The target is a DUF1149 family protein from Lacticaseibacillus. Its site comprises a β-strand, a neighboring helical stretch and the C-terminal tail, and the binder is a nanobody that approaches through CDR3.

Target: MAFKQLSLTVKSFHFDLTPQGGDATQDIQVAMRQVEPNDSTRKAALAQGHMFEVLVPFTIRPAGYGFQVAGEISLFVQTLDYFGAAQDLPQAELAQISQPAIAKIQSLTYDVTRSITGEGVQLNFQPATSR

Starting nanobody: QVQLVESGGGLAKPGGSLRLSCVATGTVSGINSMGWYRQAPGKDRELVAEITSGGSIDYADSVKGRFTISRDDAKNAVYLQMSDLKSEDTAVYYCNIKKIRRVGGLTFEFDYWGQGTRVTVSS

In silico complex, binder last:
Amino acid sequence: MAFKQLSLTVKSFHFDLTPQGGDATQDIQVAMRQVEPNDSTRKAALAQGHMFEVLVPFTIRPAGYGFQVAGEISLFVQTLDYFGAAQDLPQAELAQISQPAIAKIQSLTYDVTRSITGEGVQLNFQPATSR
Amino acid sequence: QVQLVESGGGLAKPGGSLRLSCVATGTVSGINSMGWYRQAPGKDRELVAEITSGGSIDYADSVKGRFTISRDDAKNAVYLQMSDLKSEDTAVYYCNIKKIRRVGGLTFEFDYWGQGTRVTVSS
Repeated sequence: MAFKQLSLTVKSFHFDLTPQGGDATQDIQVAMRQVEPNDSTRKAALAQGHMFEVLVPFTIRPAGYGFQVAGEISLFVQTLDYFGAAQDLPQAELAQISQPAIAKIQSLTYDVTRSITGEGVQLNFQPATSR
Repeated sequence: QVQLVESGGGLAKPGGSLRLSCVATGTVSGINSMGWYRQAPGKDRELVAEITSGGSIDYADSVKGRFTISRDDAKNAVYLQMSDLKSEDTAVYYCNIKKIRRVGGLTFEFDYWGQGTRVTVSS
């Protein structure tokens, strides 16, 4: 199934230094809801598929580091030739839809940690691959 | 697929009682919470009561002390005991569940809704 990314907005991004030795956390939530655009031009595009708002609030304290990042990413996406509900999307499609938010969190964290501490940190949210 | 079947709505007089029931069938794994929302004519849908799988309960201020939510995990059912009913409680009541799906390191939460059951409170 195909998707079109309509927009990506970083609604907030927070970086805090933290004491070392605390518990690691990775809390990345995704909320999807079907939306209808306000203007008539974008409403006509609904004939191609549904539009969804994808909100990604996150709080991440990676193991072995002394910082935490938190914030919220907002995506708007459109399915192509799919008119079902968000909850009916298969696992692989949900992963693909959320990937731009994951990539943005990774790039912001790398840039901010490099700027503030001198050493960029590349977060990894991928599940362990089966060998 | 999960299906939600509501029952127990109807007509009541002020001060009366009703008990709403909702049973989830089909794919019932991953239910994180069950609850009730209501929508009066001309108003937005609002939370009435919600109970999480961990047992935490949240009520709207307008129903606190009058309504009681409970769940039966063996039946995948949620109940709303409504007492001391008022005309302001007139609405269509919707059963809701929230299901968790984990995709990689991400947590998705999806809402599922029943068709609604009408509650009318009038003298």

Numbering is sequential along each chain, not by an antibody scheme. All structures and changes in binding here are computed predictions, not experimental observations. Each variant is built on the best design so far, called the reference, and compared with it.

## Variant 1: E109V

Binder E109 makes a backbone-to-backbone hydrogen bond with V30 in the target strand. Mutating it to valine is predicted to improve binding, and E109V is kept. The bond persists, while binder G105 gains a hydrogen bond to target Q26 and binder F108 reaches target S98. Valine favors extended backbones, so it probably steadies the strand pairing.

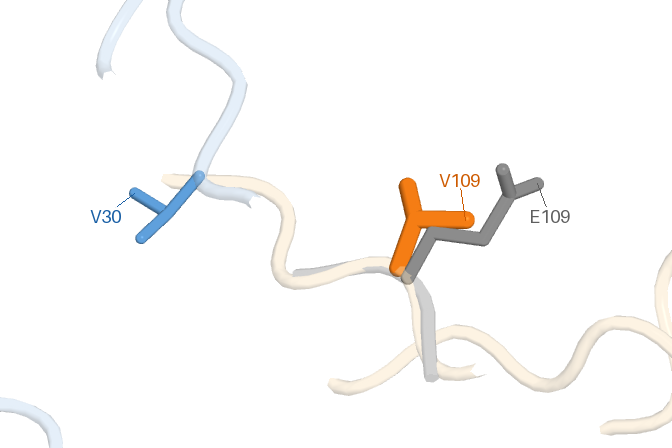
E109V beside target V30, with the old side chain gray, the new one orange and target residues blue. Only one of the repeated predictions is pictured each time, with dashes for its possible hydrogen bonds; the discussion ignores those that don't recur across predictions.

## Variant 2: G105V and L106A

The backbone of binder G105 bonds to target Q26, and binder L106 lies against target I28, V30 and I102. The pair gives a predicted gain and joins the reference. A106 retains only I28, but V105 now covers target I102 and F125. Binder R102 and G104 engage the target's tail, and binder R101 bonds to target Q91. Shifting the bulk may seat the loop better, though neither mutation is tested alone.

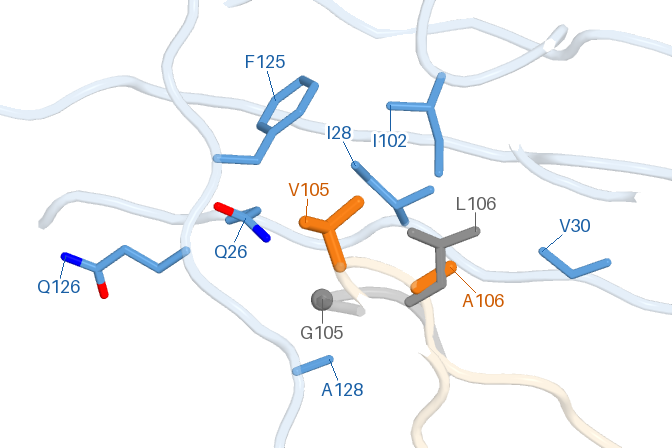
G105V and L106A with target Q26, I28, V30, I102 and F125.

## Variant 3: V105G, A106S and F108L

Binder V105 contacts target Q26, I102 and F125, A106 touches target I28, and F108 nestles among target V30, M32, L94 and S98. Predicted binding is sharply reduced. No reliable binding geometry emerges, perhaps because so much nonpolar surface goes at once.

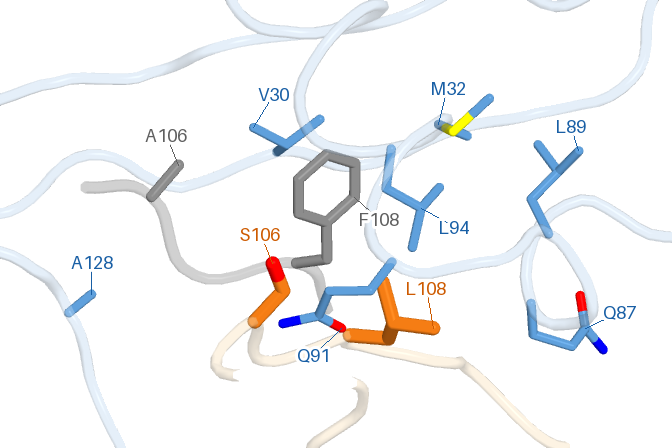
F108L and A106S, overlaid on the reference pose, near target V30, M32 and L94.

## Variant 4: R101K, A106L and V109E

Binder R101 hydrogen-bonds to target Q91 and the backbones of Q87 and L89, while A106 and V109 meet target I28 and V30, respectively. The combination is computed to be unfavorable. Lysine, lacking arginine's spread of donors, keeps only the Q87 bond, and E109 hardly meets V30. L106 recovers its broader packing, apparently without compensating.

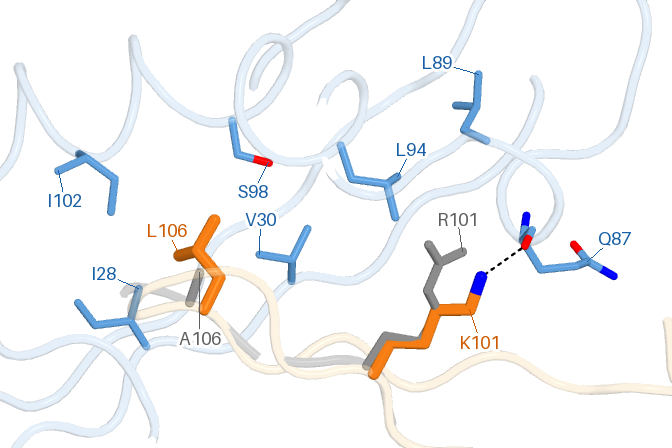
R101K and A106L with target I28, V30, Q87, L89 and I102.

## Variant 5: V105G and V109E

Binder V105 rests on target I102 and F125, and V109 pairs with target V30. Reverting both brings a predicted loss. G105 keeps its bond to target Q26 but loses the packing, E109 only grazes V30, and some tail contacts disappear. Either mutation could be loosening the loop.

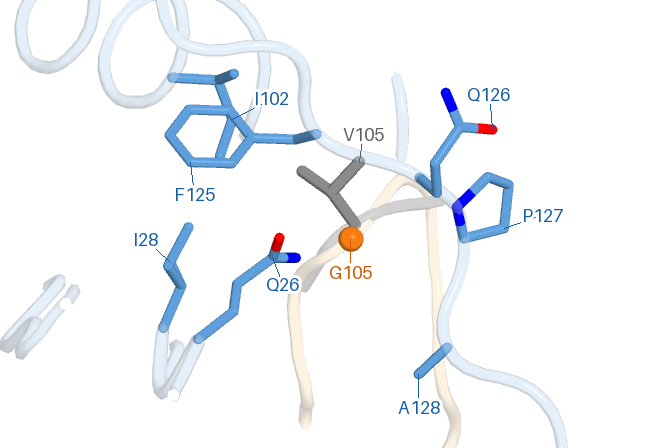
V105G with target Q26, I102, F125 and A128.

## Variant 6: F108I

Binder F108 spans the target's strand, at V30 and M32, and helix, at L94 and S98. Isoleucine underperforms badly in silico. It touches only the strand, and binder V109 loses its bond to V30. Hydrophobicity alone seems insufficient without the ring's reach.

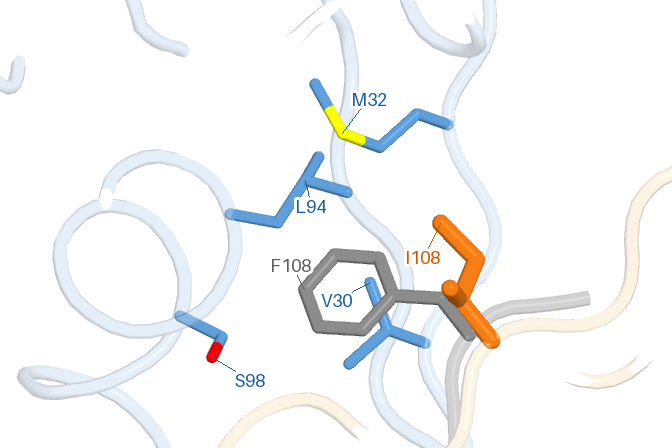
F108I with target V30, M32, L94 and S98.

## Variant 7: F108S

The same binder ring, between target V30, M32, L94 and S98, becomes serine. The predicted loss is large. S108 touches V30 and bonds to its backbone, but the other three contacts go, as does binder V109's pairing. A hydrogen bond appears a poor substitute for aromatic packing here.

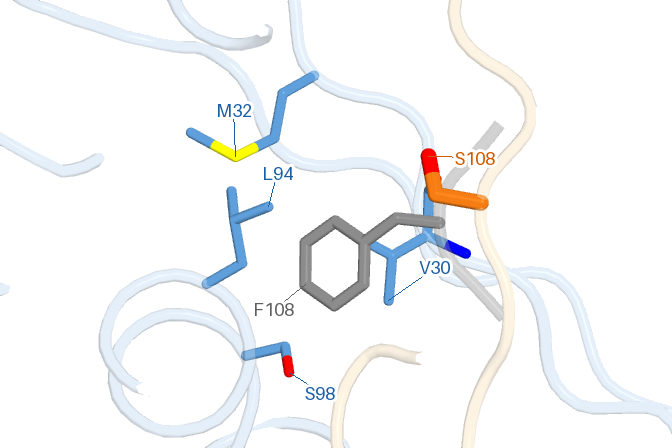
F108S amid target V30, M32, L94 and S98.

## Variant 8: I100L, A106L and V109E

Binder I100 has no consistent target partner, whereas A106 touches target I28 and V109 pairs with target V30. Together the mutations are predicted to impair binding. L100 stays unengaged, L106 packs more widely and E109 keeps the pairing. As in variant 4, binder V105 loses its bond to target Q26 and F108 leaves target S98, suggesting that the shared mutations shift the loop.

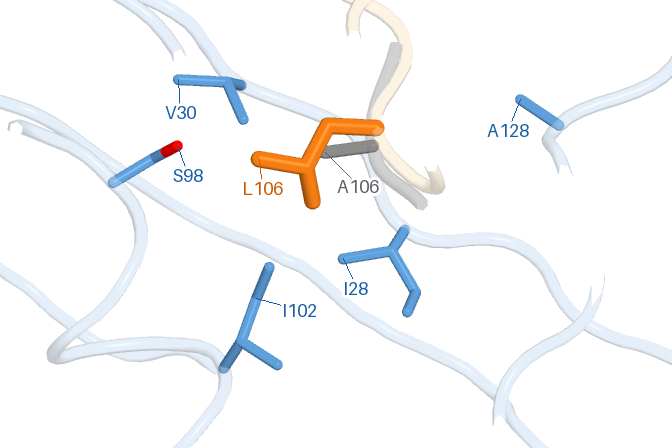
A106L with target I28, V30, S98 and I102.

## Variant 9: A106M and F108L

Binder A106 sits on target I28, and F108 bridges the target's strand and helix. This pair is computed to be strongly unfavorable. The nanobody cannot be placed with confidence. Given variants 6 and 7, the missing ring is the likely cause, although methionine may contribute.

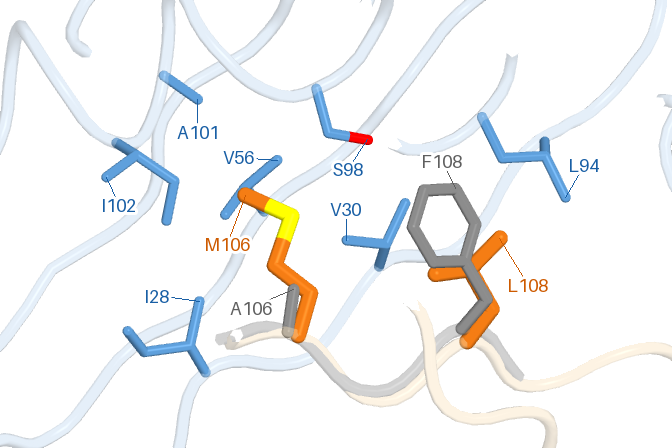
A106M and F108L near target I28, V30, L94 and I102.

## Variant 10: A106K and F110G

Binder A106 contacts target I28, while F110 leans on target A86 and Q87. The result is a large predicted loss, with no dependable model of the complex. Lysine brings charge to a nonpolar patch and glycine removes a ring, so either could be responsible.

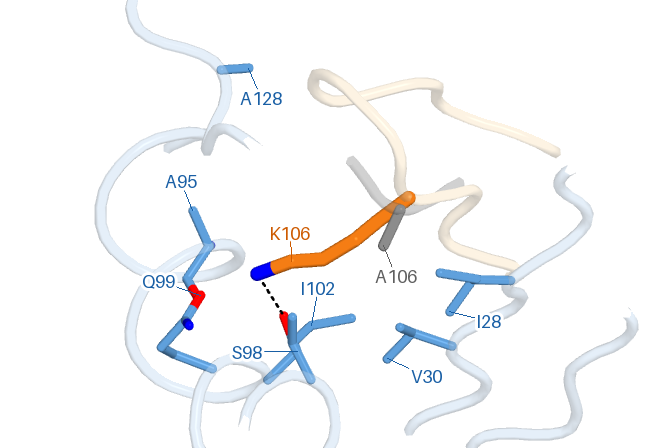
A106K near target I28, V30 and I102.

## Variant 11: V28T

Binder V28, in CDR1, makes no persistent contact with the target. With threonine, predicted binding is essentially unchanged, and the mutation is not kept. T28 is similarly shaped and equally uninvolved, which probably explains the tolerance.

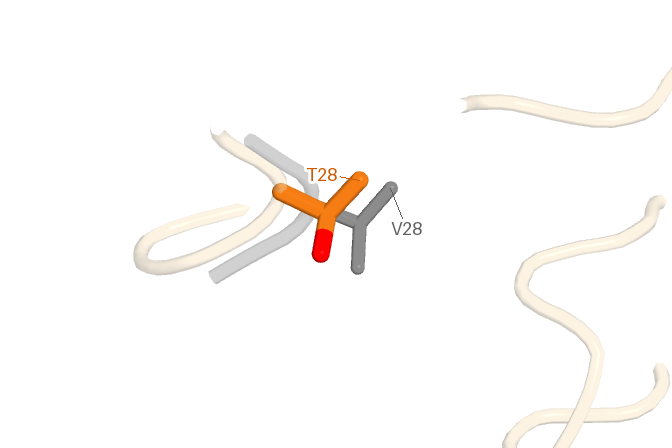
V28T, with no target residue near enough to draw.

## Variant 12: F110G and Y112P

Binder F110 covers target A86 and Q87, and Y112 also touches Q87. These mutations are predicted to impair binding severely. No convincing docked arrangement remains. Lost aromatic packing or a disturbed backbone could explain it, and although F110G recurs from variant 10, it is not isolated.

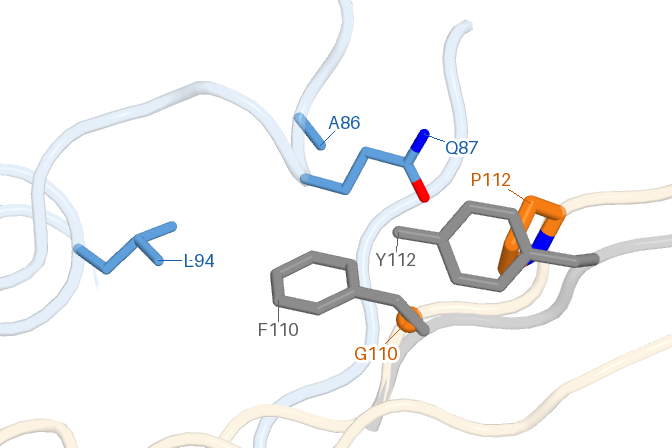
F110G and Y112P with target A86, Q87 and L94.

## Variant 13: V105S

Binder V105 bonds through its backbone to target Q26 and lies against target I102 and F125. Serine is computed to be about neutral, so valine stays. S105 gives up I102 but holds Q26 and F125, suggesting that this I102 contact is dispensable.

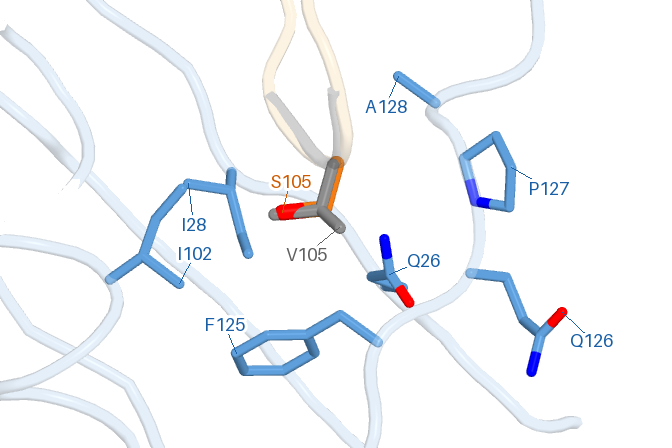
V105S with target Q26, I102 and F125.

## Variant 14: R101E and G104F

Binder R101 bonds to target Q87, L89 and Q91, and G104 pairs with the backbone of target A128. The variant underperforms in silico. F104 preserves the pairing, whereas E101 contacts only Q91. Glutamate cannot donate hydrogen bonds to backbone carbonyls, a plausible cause, though the added ring may also matter.

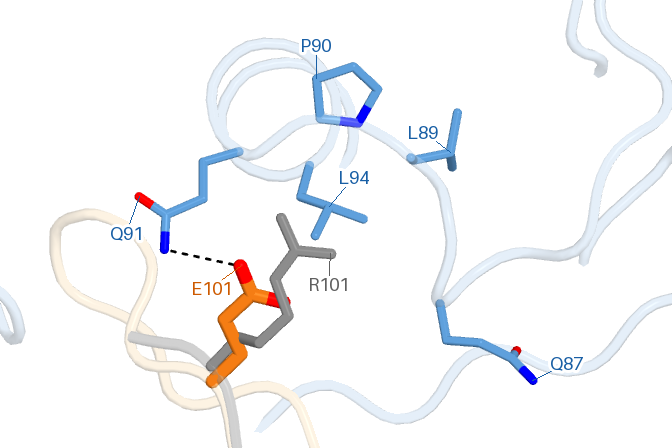
R101E with target Q87, L89 and Q91.

## Variant 15: D58N, R102D and V105P

Binder D58, in CDR2, has no regular target contact. R102 bonds through its backbone to target Q91 and lies along target A128 to S130, and V105 meets target Q26, I102 and F125. Predicted binding is about unchanged, and the reference stands. N58 remains unengaged, P105 keeps valine's contacts, and D102 adds hydrogen bonds to target S130. These positions seem permissive, unless opposing effects cancel.

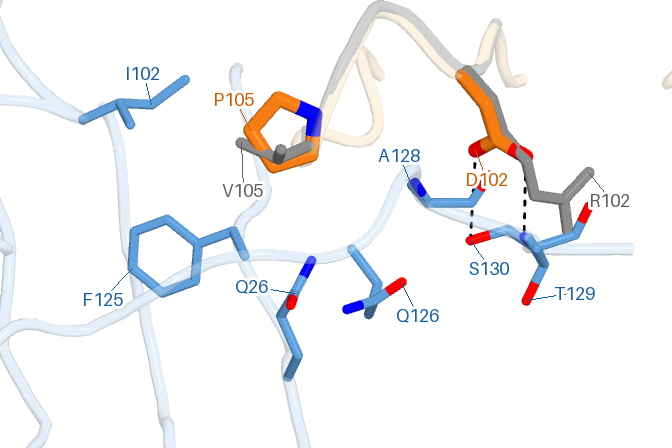
V105P and R102D with target Q26, F125, A128 and S130.

## Variant 16: N32R, I100Y and G104V

Binder N32, in CDR1, and I100 lack stable target contacts, while G104 pairs with target A128. This variant outperforms the reference in silico and replaces it. R32 bonds to target Q29 and the backbone of target R131, against which both R32 and Y100 pack. V104 keeps the pairing, and binder R102 and T107 gain bonds to the backbone of target S130. A fuller grip on the tail may outweigh repulsion as R102 nears R131, but no single mutation can be credited.

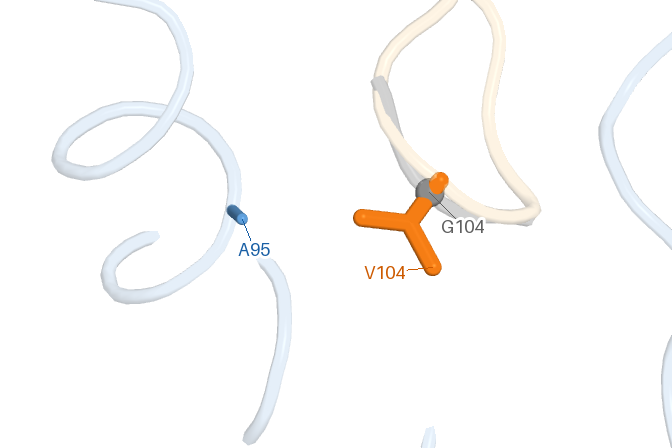
G104V beside target A95.

## Variant 17: S33A

Binder S33, next to the new R32, has no lasting contact with the target. Alanine produces a large predicted loss and is not kept. A33 makes no steady contact either, yet binder Y100 leaves target R131 and binder R102 loses its bonds to the backbones of target T129 and S130. Direct contacts do not explain this; the hydroxyl may support the loops from within the nanobody.

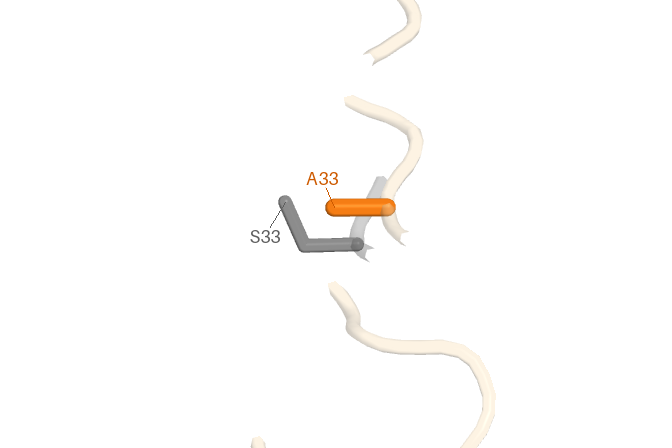
S33A, with no target residue within drawing range.

## What the predictions favor

The best design is variant 16, carrying N32R, I100Y, G104V, G105V, L106A and E109V. Its predicted binding is greatly improved over the start, with moderate confidence in the modelled interface.

Final nanobody: QVQLVESGGGLAKPGGSLRLSCVATGTVSGIRSMGWYRQAPGKDRELVAEITSGGSIDYADSVKGRFTISRDDAKNAVYLQMSDLKSEDTAVYYCNIKKYRRVVVATFVFDYWGQGTRVTVSS

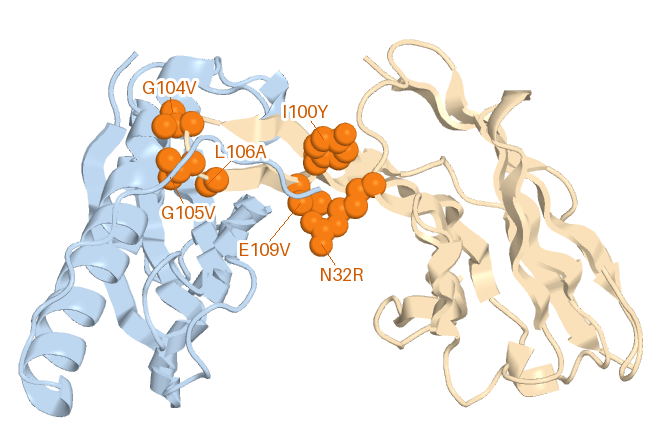
The final complex, with the target pale blue, the binder pale orange and side chains that differ from the start as orange spheres.

The predictions favor a CDR3 that pairs with target I28 and V30 through the backbones of binder T107 and V109, with valine preferred to glutamate at 109. The clearest side-chain preference is binder F108, whose ring joins the target's strand and helix. Arginine at binder 101 and aromatics at 110 and 112 appear to suit the region around target Q87, and alanine is the best-supported choice at binder 106, though all of these rest on combined mutations. So does the benefit of binder R32, Y100 and V104 along the tail.

Binder 105, and probably 102, leave room for variation. The predictions argue against shrinking F108, stripping the neighboring aromatics, reversing the charge at 101, or removing the hydroxyl of binder S33, which seems to matter without steadily touching the target.